Interviewer: The target is the small primase-like protein from Thermoplasmatales archaeon E-plasma.

Target sequence: MQVPVLVEGNHDVEALREIGFKGHIIKINRGLSLDIFAEKIARNFPDVIILMDFDRKGKSIKERLVILLKSYGCNINGDLWDFIMKNYNIKSVEDIPWLVRKVLSDSEFGIKNRF

Starting minibinder: QVNISFPLLFEEKGGKLRLPLVKVRKKGRTYSLLFLARLNKKGKVRAKPMPPEKGGVSAEEEAEDEEEFEEILEEAEEAVEEAVEEELEAEEAQ

This is the structural model for those sequences.
């Protein structure tokens, strides 16, 4: 049972599903203020993971959601976002599958039984 | 002083894939490492660190930091493999 992941848009949802994520993925609801959106999230989920775009706009949204969700009693986890922002040159959650596949394709495990 | 979270759980053909984020505290510093972990062909959990793309390490971080980093990496890797094994065993008991 996984903590739900907040993302910005449909392409992010598709990317996470593509690499096999089975948990709840919740898009920002652009028809609501962030305050109302955050209240609705906090009512349904005690903990969330936030994965906005890895750029200045995404950072701004993340910072605002952190404040709002905490005010409604929801714990927000931005550690993965912080790590990716600091360590990789990708701009969107949409690019995460590419990172994962790069690491998987370099598996040495399948190669060492050539003899 | 190892803290592990599993921010994302993936399923793919042949098993479950994990993306553990590990924080290791050593000598007052906190090191963050991202791993890719899953069950290998021999039925053992293997964890592989995801290398950062933004390298840029000063000369001051060379040998000493490399040796200390390897210790941190080994500690984190063992902790990740153990944690994923526990998780898989718990799921099997359901």
């Amino acid at each position: 049972m996984q903590v739900p992941v907040l993302v910005e848009g449909n392409h992010d949802v598709e990317a996470l599903r593509e690499i096999g994520f089975k948990g709840h993925i919740i898009k920002i609801n652009r028809g609501l203020s962030l305050d109302i959106f955050a209240e609705k999230i906090a009512r349904n989920f005690p903990d969330v993971i936030i994965l906005m775009d890895f750029d200045r706009k995404g950072k701004s949204i993340k910072e605002r959601l952190v404040i709002l969700l905490k005010s409604y009693g929801c714990n927000i986890n931005g550690d993965l976002w912080d790590f990716i922002m600091k360590n990789y040159n990708i701009k969107s959650v949409e690019d995460i599958p590419w990172l994962v596949r790069k690491v998987l394709s370099d598996s040495e495990f399948g190669i060492k039984n050539r003899f | 002083q190892v803290n592990i979270s599993f921010p994302l759980l993936f399923e793919e053909k042949g098993g479950k894939l994990r993306l553990p984020l590990v924080k290791v505290r050593k000598k007052g510093r906190t090191y963050s490492l991202l791993f890719l972990a899953r069950l290998n062909k021999k039925g053992k959990v293997r964890a592989k660190p995801m290398p950062p793309e933004k390298g840029g390490v000063s000369a001051e971080e060379e040998a000493e930091d490399e040796e200390e980093f390897e210790e941190i990496l080994e500690e984190a890797e063992e902790a990740v493999e153990e944690a994923v094994e526990e998780e898989l065993e718990a799921e099997e008991a359901q």

Designer: Every structure and binding effect here is a computer prediction, not a measurement.

Interviewer: What does F6E+P20I do to the starting binder?

Designer: The predicted effect is positive, and this variant becomes the running best. F6, on the binder's first strand, has no steady contact, whereas E6 rests against target V3. Position 20, on the second strand, stays off the target, though isoleucine generally suits a strand better than proline. Either substitution could be responsible.

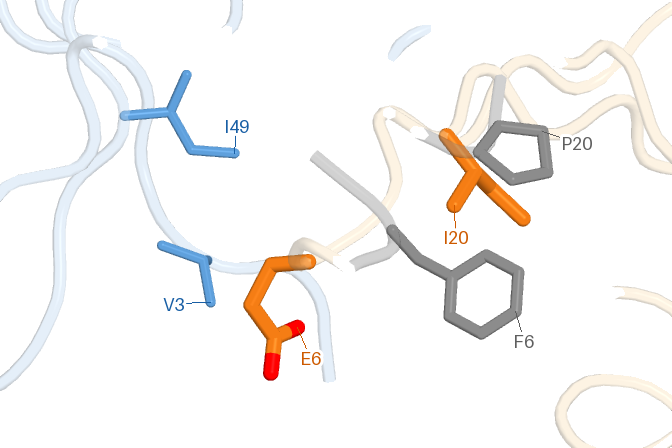
F6E+P20I near target V3 and I49, with old side chains gray, new ones orange and target residues blue. Only one of the repeated predictions is pictured each time, with dashes for its possible hydrogen bonds; some don't hold up in repeat predictions, and the text doesn't count them.

Interviewer: And adding P7L+P52V?

Designer: That brings a large predicted gain, so both carry forward into the running best. The substituted positions keep their contacts: a backbone hydrogen bond from 7 to target Q2, and packing of loop position 52 on target N87. Nearby, binder S5 gains hydrogen bonds to target N77 and D79, and binder E6 leaves target V3 and bonds to the D79 backbone. Removing a proline may let the first strand settle better, but neither substitution is isolated.

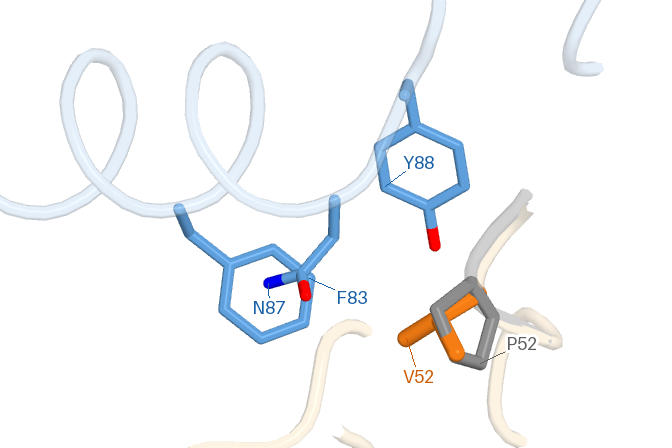
P52V beside target F83, N87 and Y88.

Interviewer: How does L9P+G14S compare with that running best?

Designer: It is predicted to be damaging. Binder L9 makes a backbone hydrogen bond to target Q2; proline, which has no amide hydrogen, only packs against Q2 and target F21. Binder L7 loses its bond to Q2 as well. S14, in a loop, merely grazes target L104.

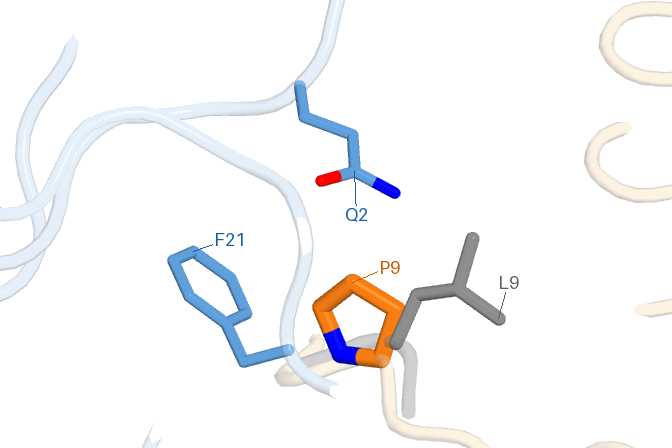
L9P with target Q2 and F21.

Interviewer: What about L9P+K16R?

Designer: A predicted loss again. Position 16, on the second strand, makes no lasting contact as lysine or arginine. P9 again trades the bond to target Q2 for packing, and binder L8 shifts from target L80 toward F21.

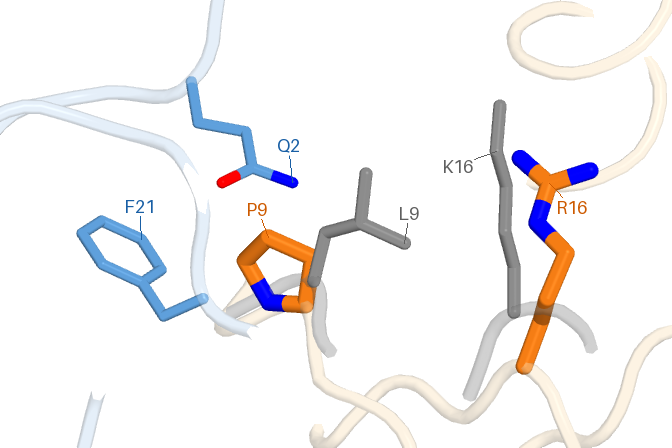
L9P+K16R, shown with target Q2 and F21.

Interviewer: And N3T+L9P?

Designer: The predicted effect is negative. Neither residue at binder position 3 engages the target, while the backbone bonds from 7 and 9 to target Q2 disappear. The same pattern with different partners points to P9, probably because it disrupts how the strand lies against the target.

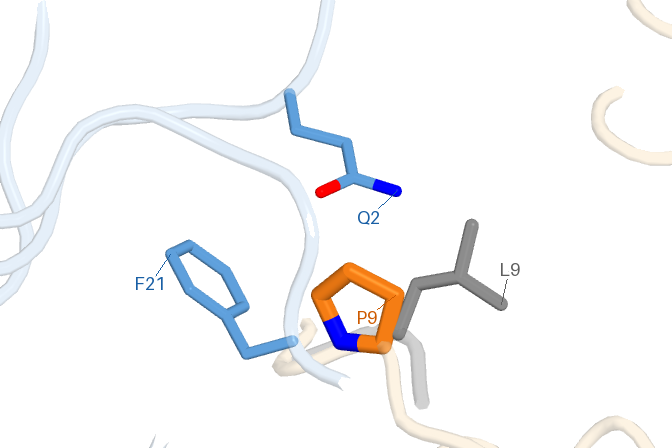
L9P next to target Q2 and F21.

Interviewer: What happens with L19N+R38K?

Designer: A large predicted loss. On the third strand, R38 brushes target L104, whereas K38 packs on target F109. Position 19 has no steady target contact either way, yet binder S5, E6 and L7 all lose hydrogen bonds. A polar asparagine replacing leucine might unsettle the binder's own sheet, but the contacts don't establish the cause.

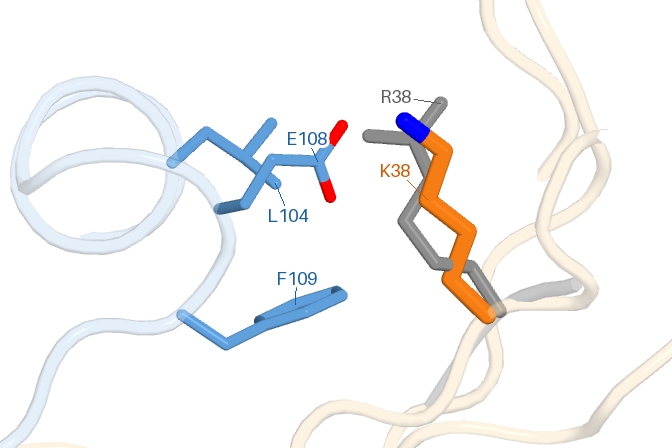
R38K with target L104, E108 and F109.

Interviewer: Next, F10Y+L21R?

Designer: This is predicted to be severely damaging. In the running best, binder F10 lies against target I19, G20 and F21, and binder L21 against target D79, L80 and F83. The variant cannot be placed reliably, so its contacts are unknown. Adding a hydroxyl and a charge at largely nonpolar patches is plausibly costly, though their shares can't be separated.

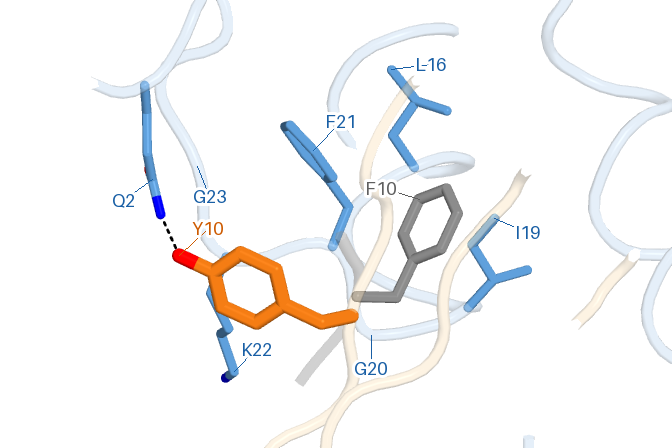
F10Y amid target Q2, L16 and I19 through G23.

Interviewer: How does E6V+R38Y fare?

Designer: It is predicted to be tolerated, leaving the running best unchanged. Binder E6 packs on target I49, N77 and L80 and hydrogen-bonds to the backbone of D79 and L80. Valine keeps the packing on I49 and L80 without those bonds, which suggests they are dispensable here. Y38 gives up arginine's faint touch on target L104.

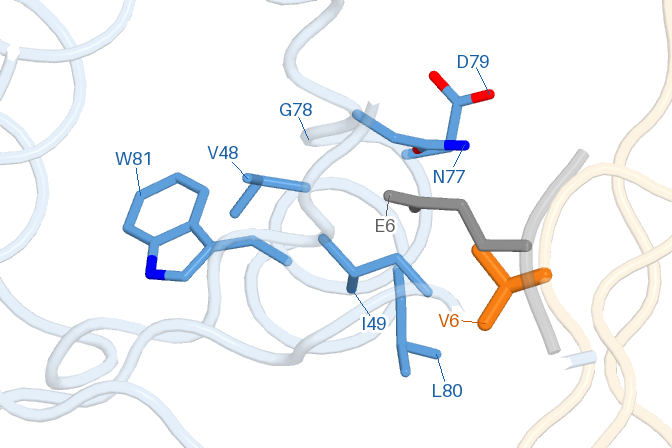
E6V with target V48, I49 and N77 through W81.

Interviewer: What about A47Y+E70W?

Designer: The predicted effect is neutral. Position 47, on the fourth strand, only skims target F115 as alanine or tyrosine, and helix position 70 stays clear of the target. The larger rings find no new surface to cover.

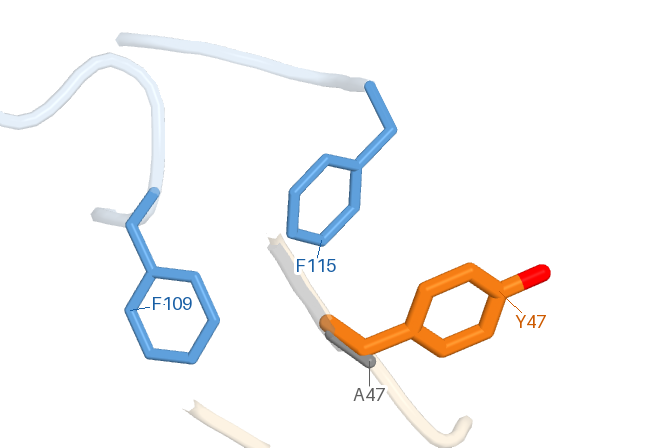
A47Y near target F109 and F115.

Interviewer: And F10V+L36I?

Designer: The predicted effect is strongly negative. V10 still touches target I19, G20 and F21, but offers much less surface than phenylalanine. On the third strand, L36 packs on target V100, V103 and L104; isoleucine keeps V103 and exchanges the others for F109. Both substitutions preserve hydrophobicity, so size and shape probably matter at one or both sites.

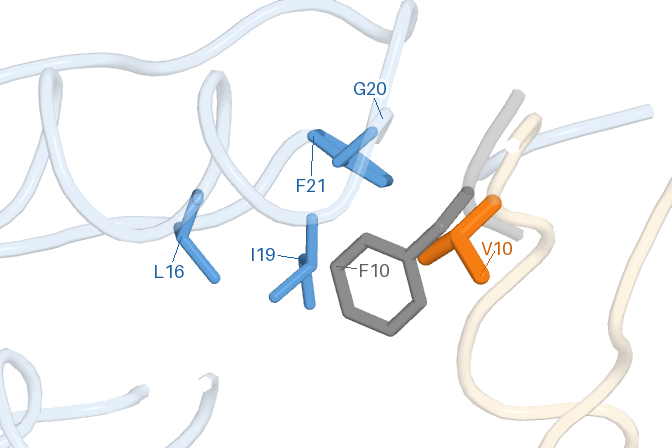
F10V against target L16, I19, G20 and F21.

Interviewer: What does E6W+P51V give?

Designer: A predicted loss. W6 keeps the packing on target I49, N77 and L80 but not the hydrogen bonds, and binder L8 moves off I49 and L80. Since the valine variant tolerates similar changes, they are an incomplete explanation. Tryptophan's bulk may matter, or the loop substitution: V51 keeps proline's backbone bond to target Y88 but loses its packing on V103.

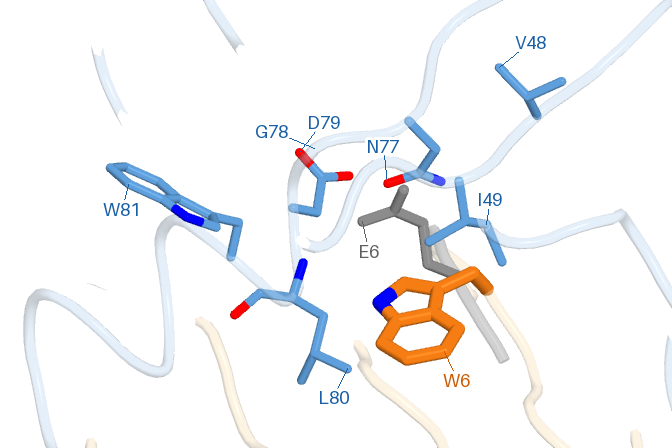
E6W with target V48, I49 and N77 through W81.

Interviewer: How about S32N+E53Q?

Designer: The pair is predicted to be tolerated. N32 sits on target F83 as serine does. In the loop, Q53 retains the backbone pairing with target N87 and the packing on Y88, losing glutamate's bond to the N89 backbone. The negative charge there appears unnecessary.

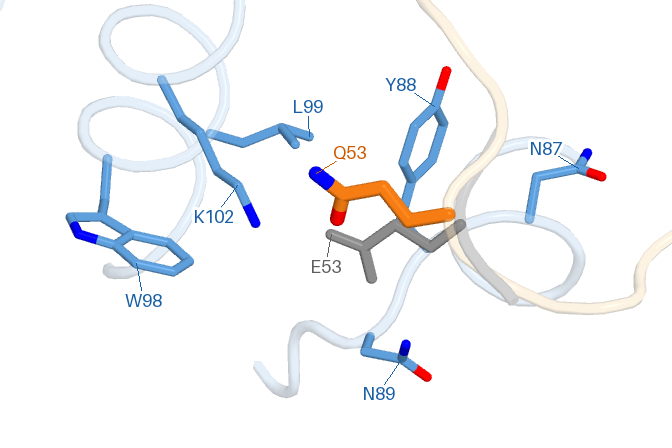
E53Q among target N87, Y88, N89, W98, L99 and K102.

Interviewer: And P49D+E81R?

Designer: Neither a predicted gain nor a loss. Binder position 49, on the fourth strand, and position 81, on the helix, have no steady target contact before or after, so the altered charges seem to have little to act on.

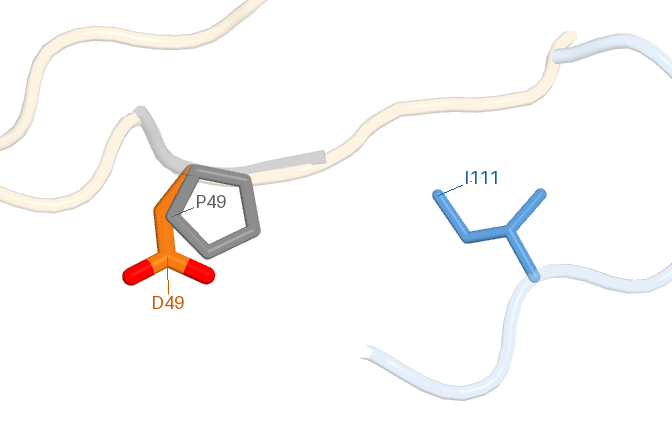
P49D with target I111.

Interviewer: What follows from R46H+E66N?

Designer: The predicted effect is about nil. Binder R46 packs on target F115, and histidine packs on target F109 instead, so one aromatic partner may stand in for another. Helix position 66 remains out of contact.

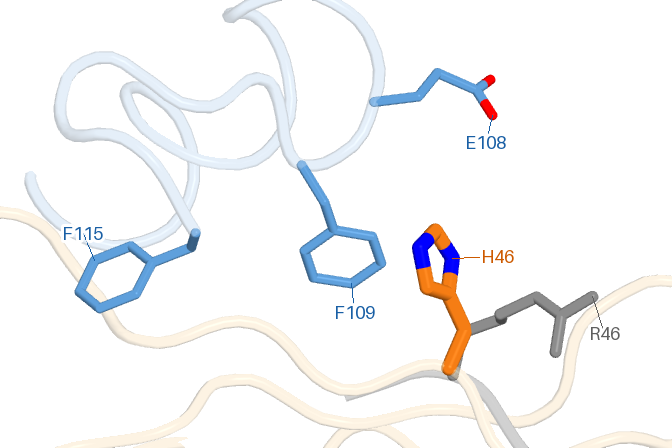
R46H beside target E108, F109 and F115.

Interviewer: What about E6N+P49L?

Designer: It is predicted to be tolerated. Binder N6 keeps the packing on target I49 and L80 and the bond to the L80 backbone, while letting go of N77 and D79. This fits the idea that position 6 needs no charge. Binder L49 finds no steady partner.

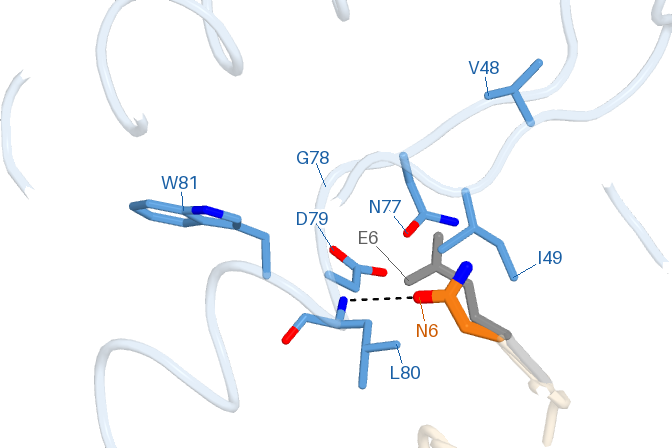
E6N with target V48, I49 and N77 through W81.

Interviewer: And L9P+V52P?

Designer: The predicted effect is negative. Restored P52 packs on target N87 just as valine does, while P9 again comes with the loss of backbone bonding to target Q2. The outcome resembles the other P9 variants, so it says little about position 52.

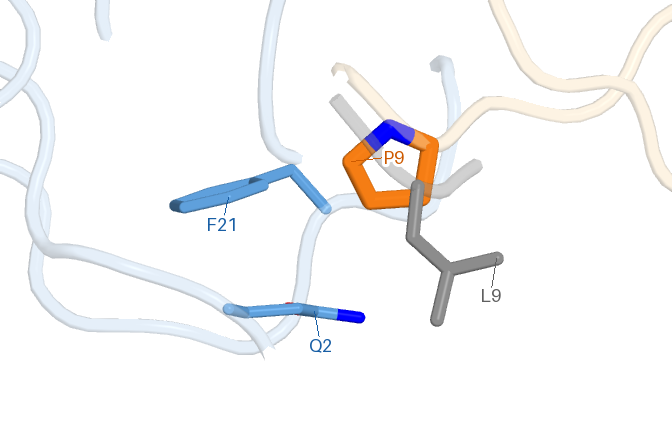
L9P alongside target Q2 and F21.

Interviewer: How does P49Y+E62L come out?

Designer: Its predicted effect is neutral, so it isn't carried forward. Binder Y49 just reaches target V103. L62 gives up glutamate's salt bridge to target K86, and binder P51 loses its bond to target Y88, while binder K48 gains a salt bridge to target D106. These changes may offset each other, or each may matter little.

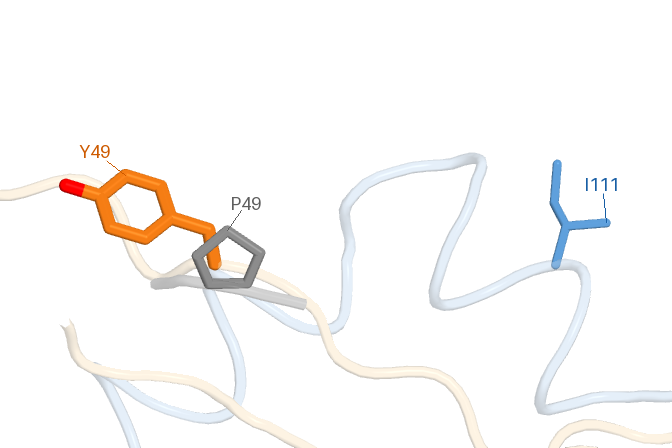
P49Y with target I111.

Interviewer: What happens with E6I+L8T?

Designer: A large predicted loss. The binder shifts on the target, I6 has no steady contact, and T8 only grazes target F21, where leucine packs on I49 and L80. Binder S5 loses its bond to target D79, and binder L7 and L9 lose theirs to Q2. Because the similar valine is tolerated at 6, the smaller, more polar T8 is the likelier cause, although it isn't isolated.

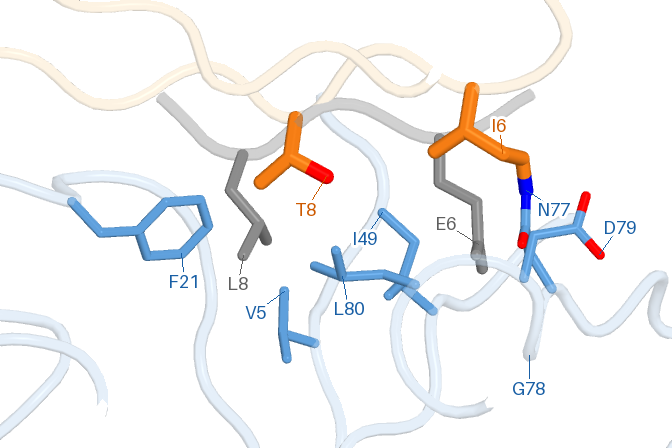
E6I+L8T with target V5, F21, I49 and N77 through L80.

Interviewer: And F10K+P49H?

Designer: The predicted effect is strongly negative. K10 touches target I19 and G20 and gains a backbone bond to I19, but loses phenylalanine's contact with target F21. Binder E6 also loses its bonds to the target backbone. H49 stays out of contact, and other substitutions there are tolerated, so replacing the aromatic ring with a charged chain is the probable cause.

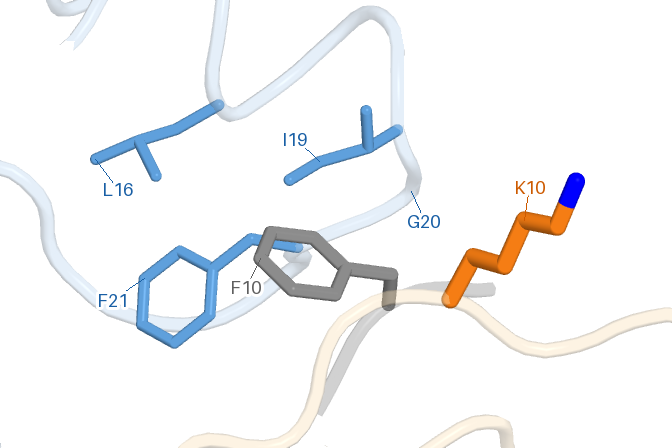
F10K against target L16, I19, G20 and F21.

Interviewer: Which design is best overall?

Designer: The one carrying F6E+P7L+P20I+P52V, a large predicted gain over the start, with a confidently modelled interface.

Final sequence: QVNISELLLFEEKGGKLRLILVKVRKKGRTYSLLFLARLNKKGKVRAKPMPVEKGGVSAEEEAEDEEEFEEILEEAEEAVEEAVEEELEAEEAQ

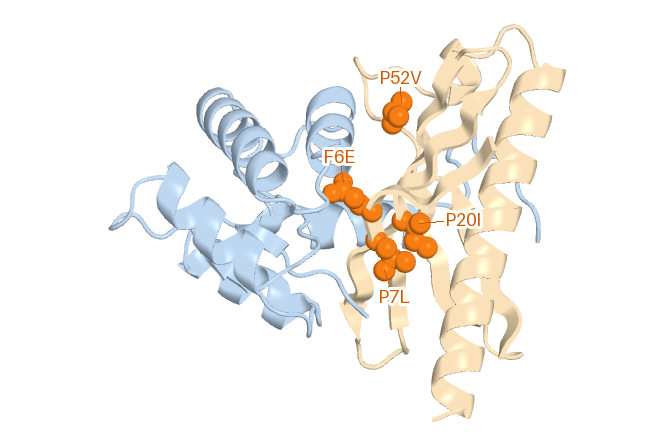
The final complex, with the target pale blue, the binder pale orange and side chains that differ from the start as orange spheres.

Interviewer: What does this target want from a binder?

Designer: The predictions favor a first strand that combines backbone bonding with hydrophobic packing. That means binder positions 7 and 9 bonding to target Q2, leucine at 8 against target I49 and L80, and phenylalanine at 10 over target I19, G20 and F21. Position 6 accepts glutamate, asparagine or valine beside target L80.

They also favor keeping binder L21 against target L80 and F83, binder L36 against target V100, V103 and L104, and the loop at 51 to 53 along target N87 and Y88. The evidence for individual side chains comes from paired substitutions, so it is indirect.

The predictions argue against proline at 9, replacing F10, and polar or charged residues in place of the leucines at 8, 19 and 21. Binder positions 47 and 49 and the helix positions tried accept change, but offer no predicted gain.